Target, a TonB C-terminal domain-containing protein from Gammaproteobacteria: MMIELVLASTLVSFVNTEMYEVDSCIGEKFALIEAENPQWPIHSERFIGVGYVDFMVIVNSEGKVVEHQISRSQPRRIFDRQSLRALKKWKFNPSKHAERCFDVTFKYDSEKFE

Starting antibody Fv: VH: QVQLQESGPGLVKPSETLSLTCTVSGFSISDFEWHWVRQAPGKGLEWLGVIIDLKTTQYNTPFTSRLTISVDTSKNQFSLKLSSVTAADTAVYYCARDDDTVPDHWGQGTLVTVSS VL: EIVLTQSPDFQSVTPKEKVTITCRASQSVGFILHWYQQKPDQSPKLLIKHASTLESGIPSRFSGSGSGTDFTLTINSLEAEDAATYYCQQGASYQITFGQGTKLEIK

The two are predicted to dock like this:
Amino acid sequence: MMIELVLASTLVSFVNTEMYEVDSCIGEKFALIEAENPQWPIHSERFIGVGYVDFMVIVNSEGKVVEHQISRSQPRRIFDRQSLRALKKWKFNPSKHAERCFDVTFKYDSEKFE
Amino acid sequence: QVQLQESGPGLVKPSETLSLTCTVSGFSISDFEWHWVRQAPGKGLEWLGVIIDLKTTQYNTPFTSRLTISVDTSKNQFSLKLSSVTAADTAVYYCARDDDTVPDHWGQGTLVTVSS
Amino acid sequence: EIVLTQSPDFQSVTPKEKVTITCRASQSVGFILHWYQQKPDQSPKLLIKHASTLESGIPSRFSGSGSGTDFTLTINSLEAEDAATYYCQQGASYQITFGQGTKLEIK
């Protein structure tokens, strides 16, 4: 069965779909079956500029994120919770391998917020 | 309605481990970040640490060698252990919920006295 | 570490006067600064979140302003029940910090 890369938009209010980057830690092919954009934190709507949250994640054989670590975020803390909430709803392609590693970055850009 | 309640021994001997539990009701512990804060008699508030995402912790720097914060999701509780206590650790200990950078709900506090 | 310095440390004030308490951060915290009231033998009570947002149930005589490094809590017409210690707190870092506190007493 051929695995196709699928980008899925969610119910979040962002118009721009370039809010995340994902790569295999070892450069293997994968497909992102379901993805959700993070919500902008309610109490951080006055942020101006570009922020990001970098994760390293472990995905199980069913394609669900089962472990995560925030490797970097800028500004620290502000976007971490909403990024994690979105990431936990993602689904990768199923695999026989039970512990696949991915690098995931969420990007927040105030110029995209109306 | 979020409610937090601290529990644990009110008296701890020097060199022993202070152990407290915060019981959370009204919401799942997995949805927020959770702090411990203390206040020595007549002094200001001193942040001790936070647990994030049920496992990641950040501790106030002077406490990194003595402090452990942990979660028991089955009981909807999080806990504090502070080892090697001295009289300087006598304080009221508070647990608090953090919602989007704001410690918005606090427990009533529990006094812990360190005395021989 | 982000150090918060409040001023004054202590103030004795007459009812109905306007009270201003300042909080200065050692580096920018944006708008992620909060104000608490603590009465004797009570836990801290959130008054103002994110510099200027009044918490539900808090009297409108309380207000907050500022951003970046300089913040102000204002009580526009002090009441006797406002005798308490007031703290600022930053949450822009996971290493959260509190100001040293400002004690208000009623003359």

The site on the target comprised helix residues Ile78, Asp80, Arg81, Gln82, Arg85 and Lys88, strand residues His68, Gln69 and Ile70, and loop residues Ile42, His43, Ser44, Arg46, Arg76 and Arg77. Binder residues carry H: for the heavy chain or L: for the light chain, and unprefixed residues belong to the target. Numbering is sequential along each chain. All structures and outcomes were computed, and none was confirmed by experiment.

Each variant was made from the best design so far and compared with it. Initially that was the starting Fv, which could not be placed reliably on the target. Substitutions were carried forward only when they improved the prediction.

H:Lys55Leu + L:Tyr94Gly was predicted to destabilize the complex. The pair traded a positive charge in CDR-H2 for a hydrophobic side chain and removed an aromatic ring from CDR-L3, where glycine could also have loosened the backbone. The binding geometry was uncertain before and after, and the loss could not be assigned to either substitution.

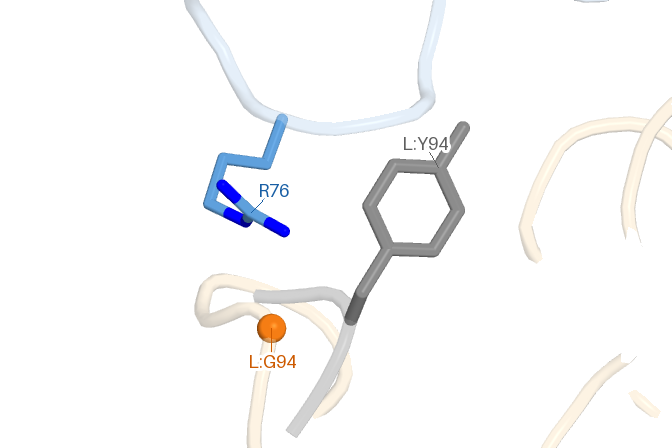
L:Tyr94Gly near Arg76, with the earlier binder overlaid on the new pose, the old side chain in gray, the new residue in orange and the target in blue. The close-ups each come from a single predicted structure, whose polar contacts are dashed; some don't hold up in repeat predictions, and the text doesn't count them.

Relative to the starting design, H:Phe32Ser + H:Asp53Asn was expected to bind worse. CDR-H1 lost an aromatic ring, while CDR-H2 lost a negative charge with little change in shape. Either packing or electrostatics might have suffered, but there was no dependable pose to distinguish them.

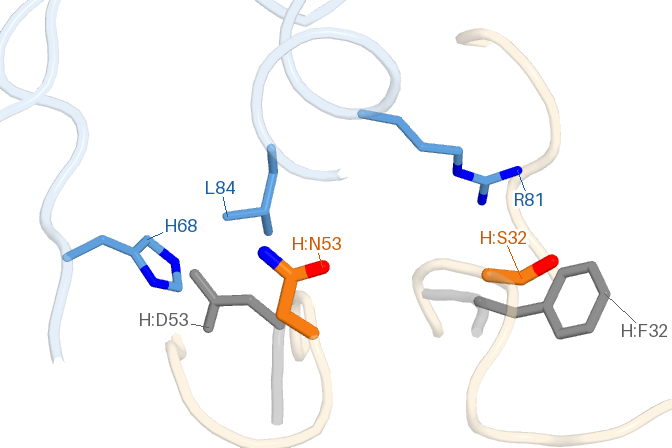
H:Phe32Ser + H:Asp53Asn, shown with target His68, Arg81 and Leu84.

Following L:Phe31Arg, the target was predicted to be bound less well. The substitution put a long, positive side chain in place of a hydrophobic ring in CDR-L1. Repulsion from the arginine-rich site was one possible cause, although no reliable contacts were available to support it.

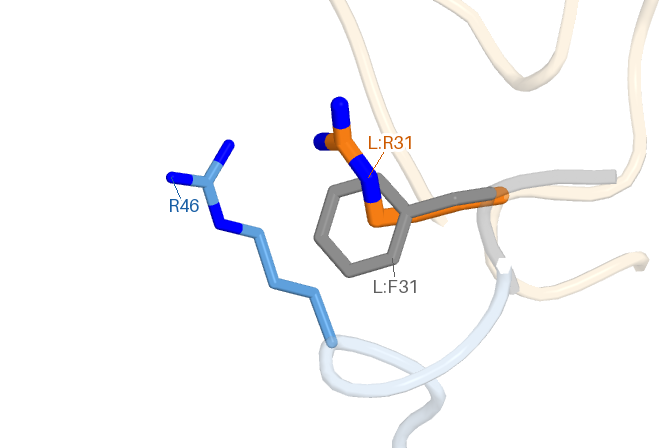
L:Phe31Arg near target Arg46, with the earlier binder superposed on the new pose.

L:Tyr94Ile reduced modelled binding. Isoleucine kept this CDR-L3 position hydrophobic but gave up both the flat ring and the hydroxyl. Because it was made alone, the substitution suggested that hydrophobicity was not enough to replace tyrosine here, though the pose remained unresolved.

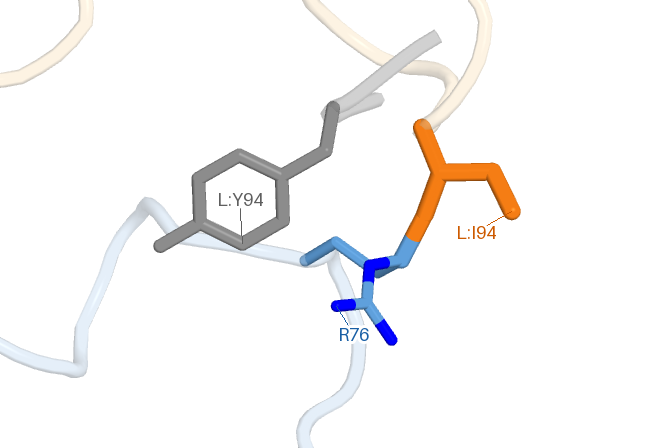
L:Tyr94Ile beside target Arg76, with the earlier binder overlaid on the new pose.

The prediction for L:Phe31Glu + L:Tyr94Gln was a loss in binding strength. Two light-chain aromatics became flexible polar residues, one of them acidic. An acid might seem suited to a basic site, but this combination yielded no trustworthy placement, and its two effects could not be separated.

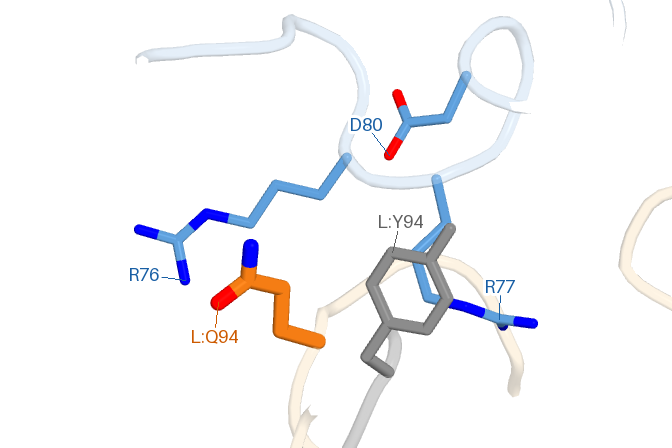
L:Tyr94Gln with target Arg76, Arg77 and Asp80.

H:Lys55Asn was roughly neutral for computed binding. The lysine's contacts in the starting design were unknown, and the asparagine made no consistent contact with the target. This CDR-H2 position appeared to tolerate a shorter, uncharged side chain, but without a gain the substitution was not kept.

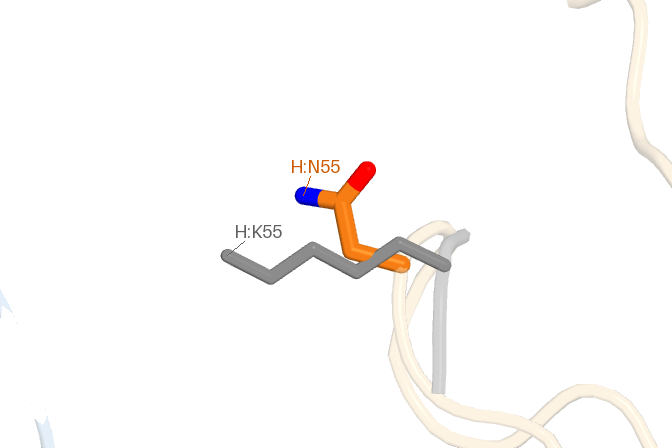
H:Lys55Asn, with the earlier binder overlaid on the new pose and no target residue near enough to draw.

H:His35Asp destabilized the modelled complex. This position at the end of CDR-H1 commonly lies near the junction of the two variable domains, where a partly buried charge can be costly. That explanation rested on general antibody structure, since neither design gave interpretable contacts.

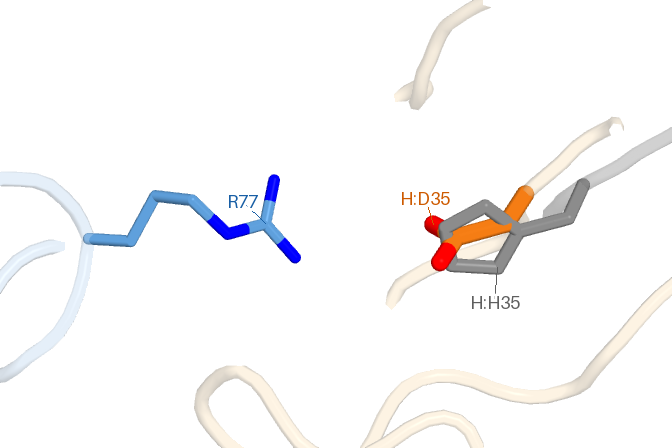
H:His35Asp with target Arg77.

Compared with the starting design, H:Pro103Leu + L:Phe31Ser was predicted to bind more weakly. Leucine lifted proline's backbone constraint in CDR-H3, and serine replaced the CDR-L1 ring with a small hydroxyl-bearing side chain. No clear binding mode emerged, and the result spoke only for the pair.

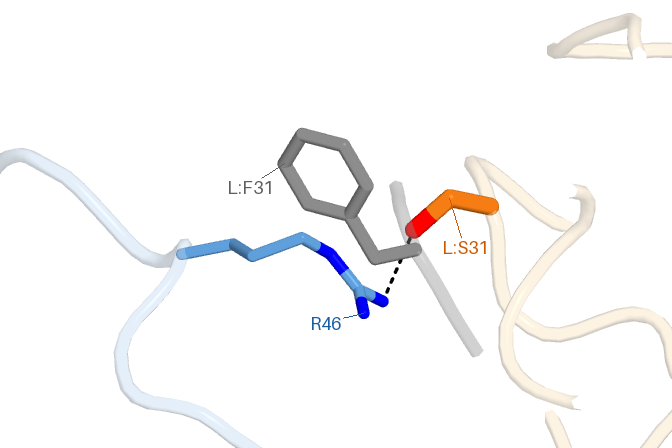
L:Phe31Ser with target Arg46.

After H:Asp31Tyr, the target was expected to be held less tightly. A small acid in CDR-H1 became a large neutral aromatic. The placement stayed uncertain, but the result was consistent with a negative charge being useful against this basic surface.

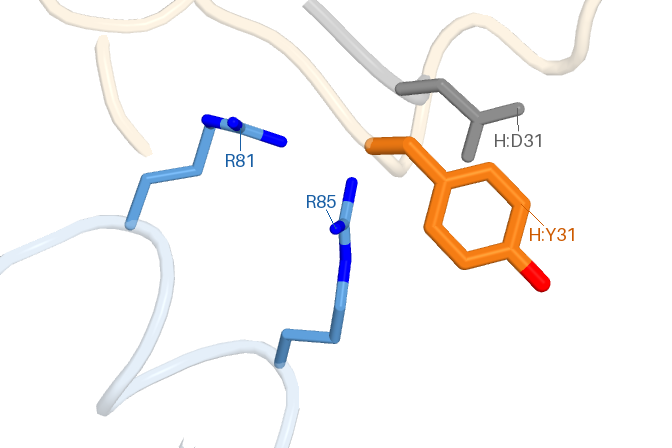
H:Asp31Tyr with target Arg81 and Arg85.

In this binder, H:Lys55Tyr + H:Thr101Asp lowered predicted binding. Both substitutions made the net charge more negative, one by removing a base from CDR-H2 and the other by adding an acid to CDR-H3. Overall charge complementarity therefore seemed insufficient by itself. With the geometry unsettled, neither position could be singled out.

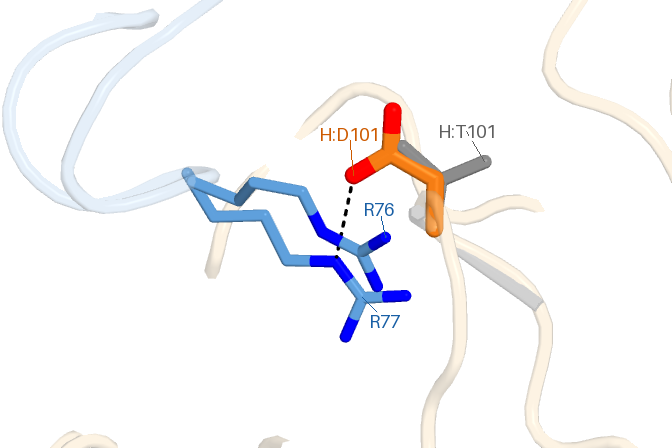
H:Thr101Asp near target Arg76 and Arg77, with the earlier binder superposed on the new pose.

The computed result for L:Phe31Tyr + L:Ser52Arg was a drop in binding. The first substitution retained a bulky ring in CDR-L1 and added a hydroxyl, while the second placed a large positive side chain in CDR-L2. The added charge might have been unwelcome near a basic target, but there were no dependable contacts to explain the outcome.

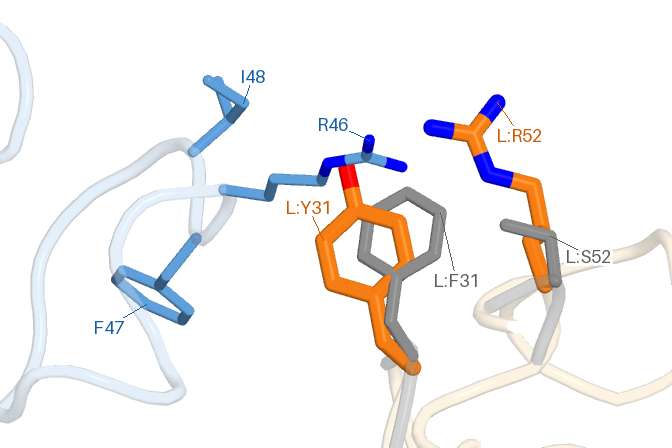
L:Phe31Tyr + L:Ser52Arg near target Arg46, Phe47 and Ile48, with the earlier binder overlaid on the new pose.

L:Tyr94Trp hurt modelled binding. Tryptophan preserved aromatic character but was larger and lacked the phenolic hydroxyl. Taken with the isoleucine variant, this suggested a preference for the particular shape or hydrogen bonding of tyrosine, although the Fv again had no settled position on the target.

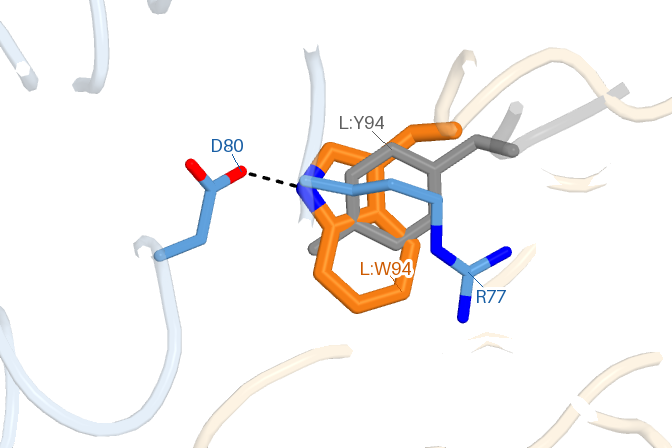
L:Tyr94Trp with target Arg77 and Asp80.

H:Asp53Arg + L:Gly91Leu was predicted to make the complex less stable. The variant reversed a charge in CDR-H2 and introduced a branched side chain where CDR-L3 had none. Electrostatic repulsion and loop crowding were both plausible, and the uncertain structures could not decide between them.

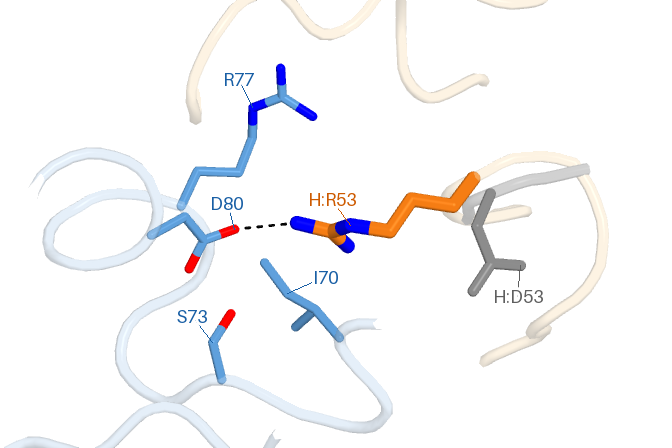
H:Asp53Arg with target Ile70, Ser73, Arg77 and Asp80, the earlier binder superposed on the new pose.

Relative to the starting Fv, still the best design so far, H:Thr101Tyr was expected to bind worse. A compact, beta-branched residue in CDR-H3 became a long aromatic one. The ring might have been too large for its surroundings, but no reliable pose showed such a clash.

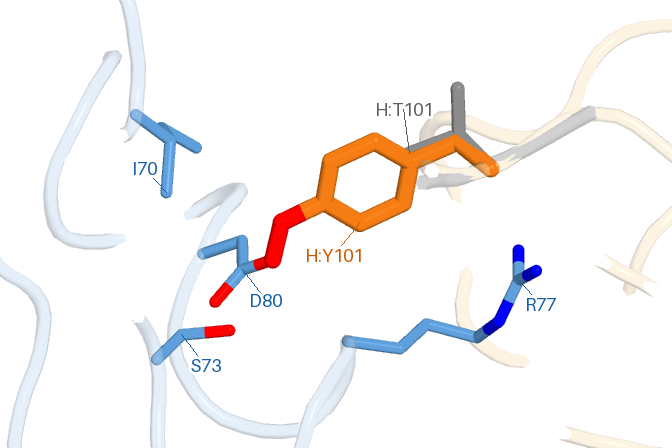
H:Thr101Tyr with target Ile70, Ser73, Arg77 and Asp80, the earlier binder overlaid on the new pose.

Following L:Gly30Asn + L:Phe31Ser, the target was predicted to be bound far better. Where the parent had given no readable interface, L:Asn30 now lightly brushed His43, Ser44 and Ile78, and L:Ser31 just reached His43. Such slight contacts hardly explained so large a gain. Removing the phenyl ring might have let CDR-L1 approach the His43 loop, while replacing glycine might have steadied the backbone.

Neither substitution was tested alone. L:Phe31Ser had already appeared in an unfavorable pairing with H:Pro103Leu, so the serine did not guarantee a gain in every context. Both CDR-L1 substitutions were carried forward, and this variant became the best design so far.

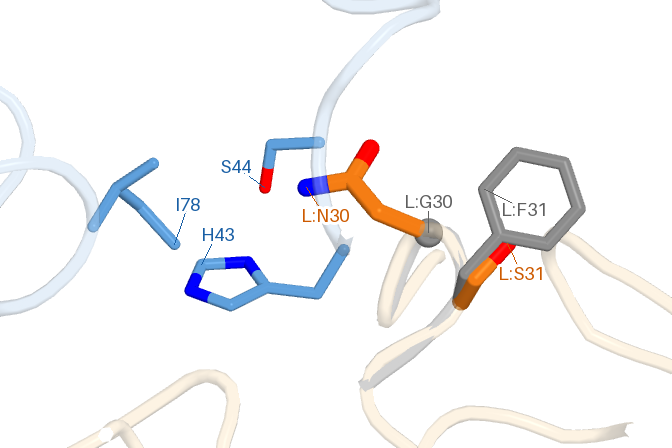
L:Gly30Asn + L:Phe31Ser near target His43, Ser44 and Ile78, with the earlier binder superposed on the new pose.

In this new background, H:Asp53Asn sharply reduced computed binding. The aspartate had rested against His68 and formed a hydrogen bond to the backbone of Ile70. Asparagine lost that bond and only grazed His68 and Leu84. The change also reached other loops, as H:Asp31 lost its salt bridge with Lys88 and H:Asp99 switched its salt bridge from Arg85 to Arg81.

Since the two side chains are nearly the same size, the result pointed to the carboxylate, a stronger hydrogen-bond acceptor than the amide. It probably anchored CDR-H2 to the target strand and helped align the other acidic residues. This reading also fitted the earlier losses in pairs carrying asparagine or arginine here. H:Asp53 was retained.

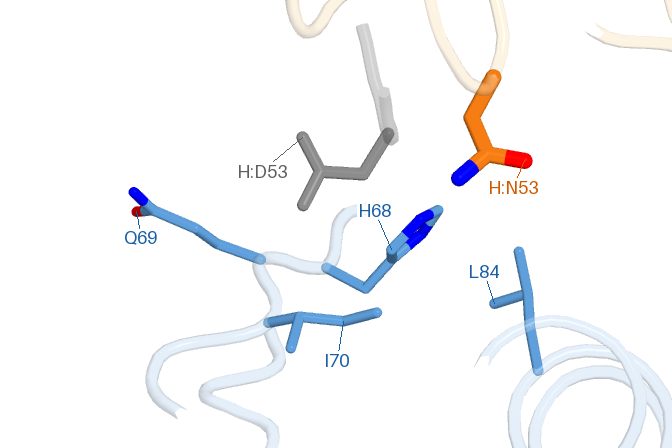
H:Asp53Asn with target His68, Gln69, Ile70 and Leu84.

The prediction for H:Lys55His was essentially no change in binding. Lysine had formed a salt bridge with Glu67, whereas histidine lay against Gln69. The new packing might have offset the lost ion pair, or neither might have contributed much, as the earlier neutral result with asparagine suggested. The best design so far kept its lysine.

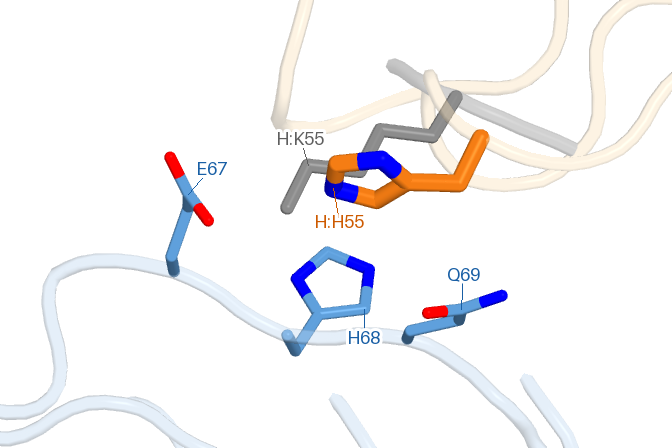
H:Lys55His with target Glu67, His68 and Gln69.

L:His50Tyr helped predicted binding. The CDR-L2 histidine had packed against His43 alone, and tyrosine preserved that contact while also reaching Ile42. Its larger, more hydrophobic ring probably covered this loop more fully, offering a nonpolar surface to the isoleucine. The substitution was kept.

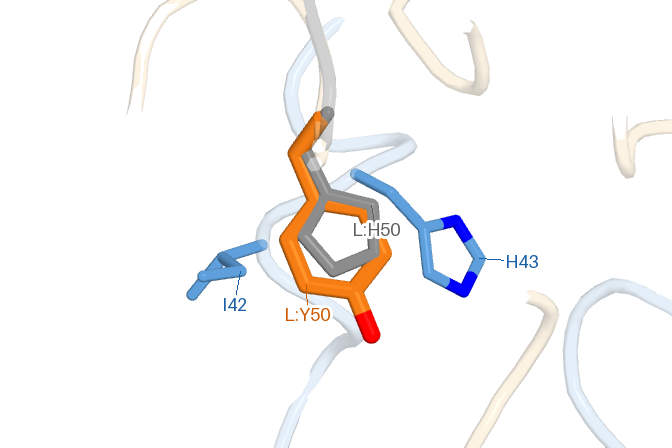
L:His50Tyr with target Ile42 and His43.

The best design overall carried L:Gly30Asn + L:Phe31Ser + L:His50Tyr, with the heavy chain unchanged. It was predicted to bind far better than the starting Fv, and its interface was modelled with moderate confidence.

Final antibody Fv: VH: QVQLQESGPGLVKPSETLSLTCTVSGFSISDFEWHWVRQAPGKGLEWLGVIIDLKTTQYNTPFTSRLTISVDTSKNQFSLKLSSVTAADTAVYYCARDDDTVPDHWGQGTLVTVSS VL: EIVLTQSPDFQSVTPKEKVTITCRASQSVNSILHWYQQKPDQSPKLLIKYASTLESGIPSRFSGSGSGTDFTLTINSLEAEDAATYYCQQGASYQITFGQGTKLEIK

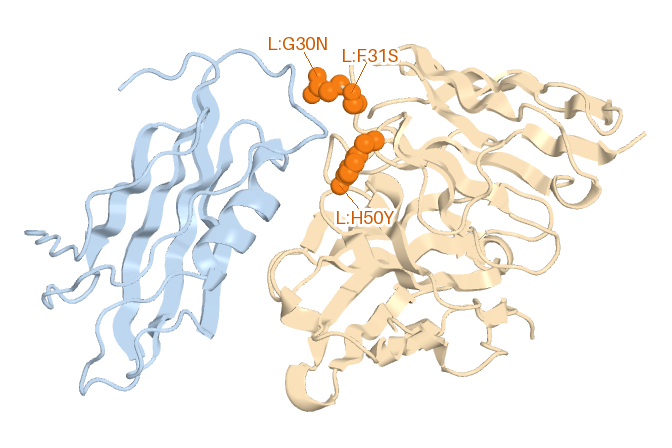
The whole final complex, with the target in pale blue, the binder in pale orange and the side chains that differ from the start as orange spheres.

Against this target, the predictions favored an acidic heavy chain facing the basic residues of the site. In the final model, H:Glu33 formed salt bridges with Arg77 and Arg81, H:Asp98 with Arg77, H:Asp99 with Arg85, and H:Asp31 with Lys88. H:Asp100 lay against Arg81 and hydrogen-bonded to His43 and Gln82, while H:Gln58 hydrogen-bonded to Arg76. Of these, only H:Asp31 was varied, so the roles of the others were inferred from the structure alone. The clearest preference was for aspartate at H:53, which packed against Gln69 and bonded to the Ile70 backbone. Compact H:Thr101 fitted against His43 and Arg77, whereas H:55 accepted lysine, asparagine or histidine about equally.

On the light chain, the predictions favored the small polar pair L:Asn30 and L:Ser31 near the His43 loop, with L:Ile32 against His43 and L:Tyr50 covering both Ile42 and His43. In CDR-L3, L:Tyr94 packed against Arg76 and Arg77 and hydrogen-bonded to Asp80, a dual role that might explain why every variant replacing it fared worse. The backbones of L:Gly91 and L:Ser93 made further hydrogen bonds to Arg77.

The predictions argued against neutralizing H:Asp53, replacing L:Tyr94, or placing tyrosine at H:31 or H:101, arginine at L:31 or aspartate at H:35. Every variant that introduced a new acid also fared worse, so negative charge appeared useful only where it was positioned to meet a partner on the target.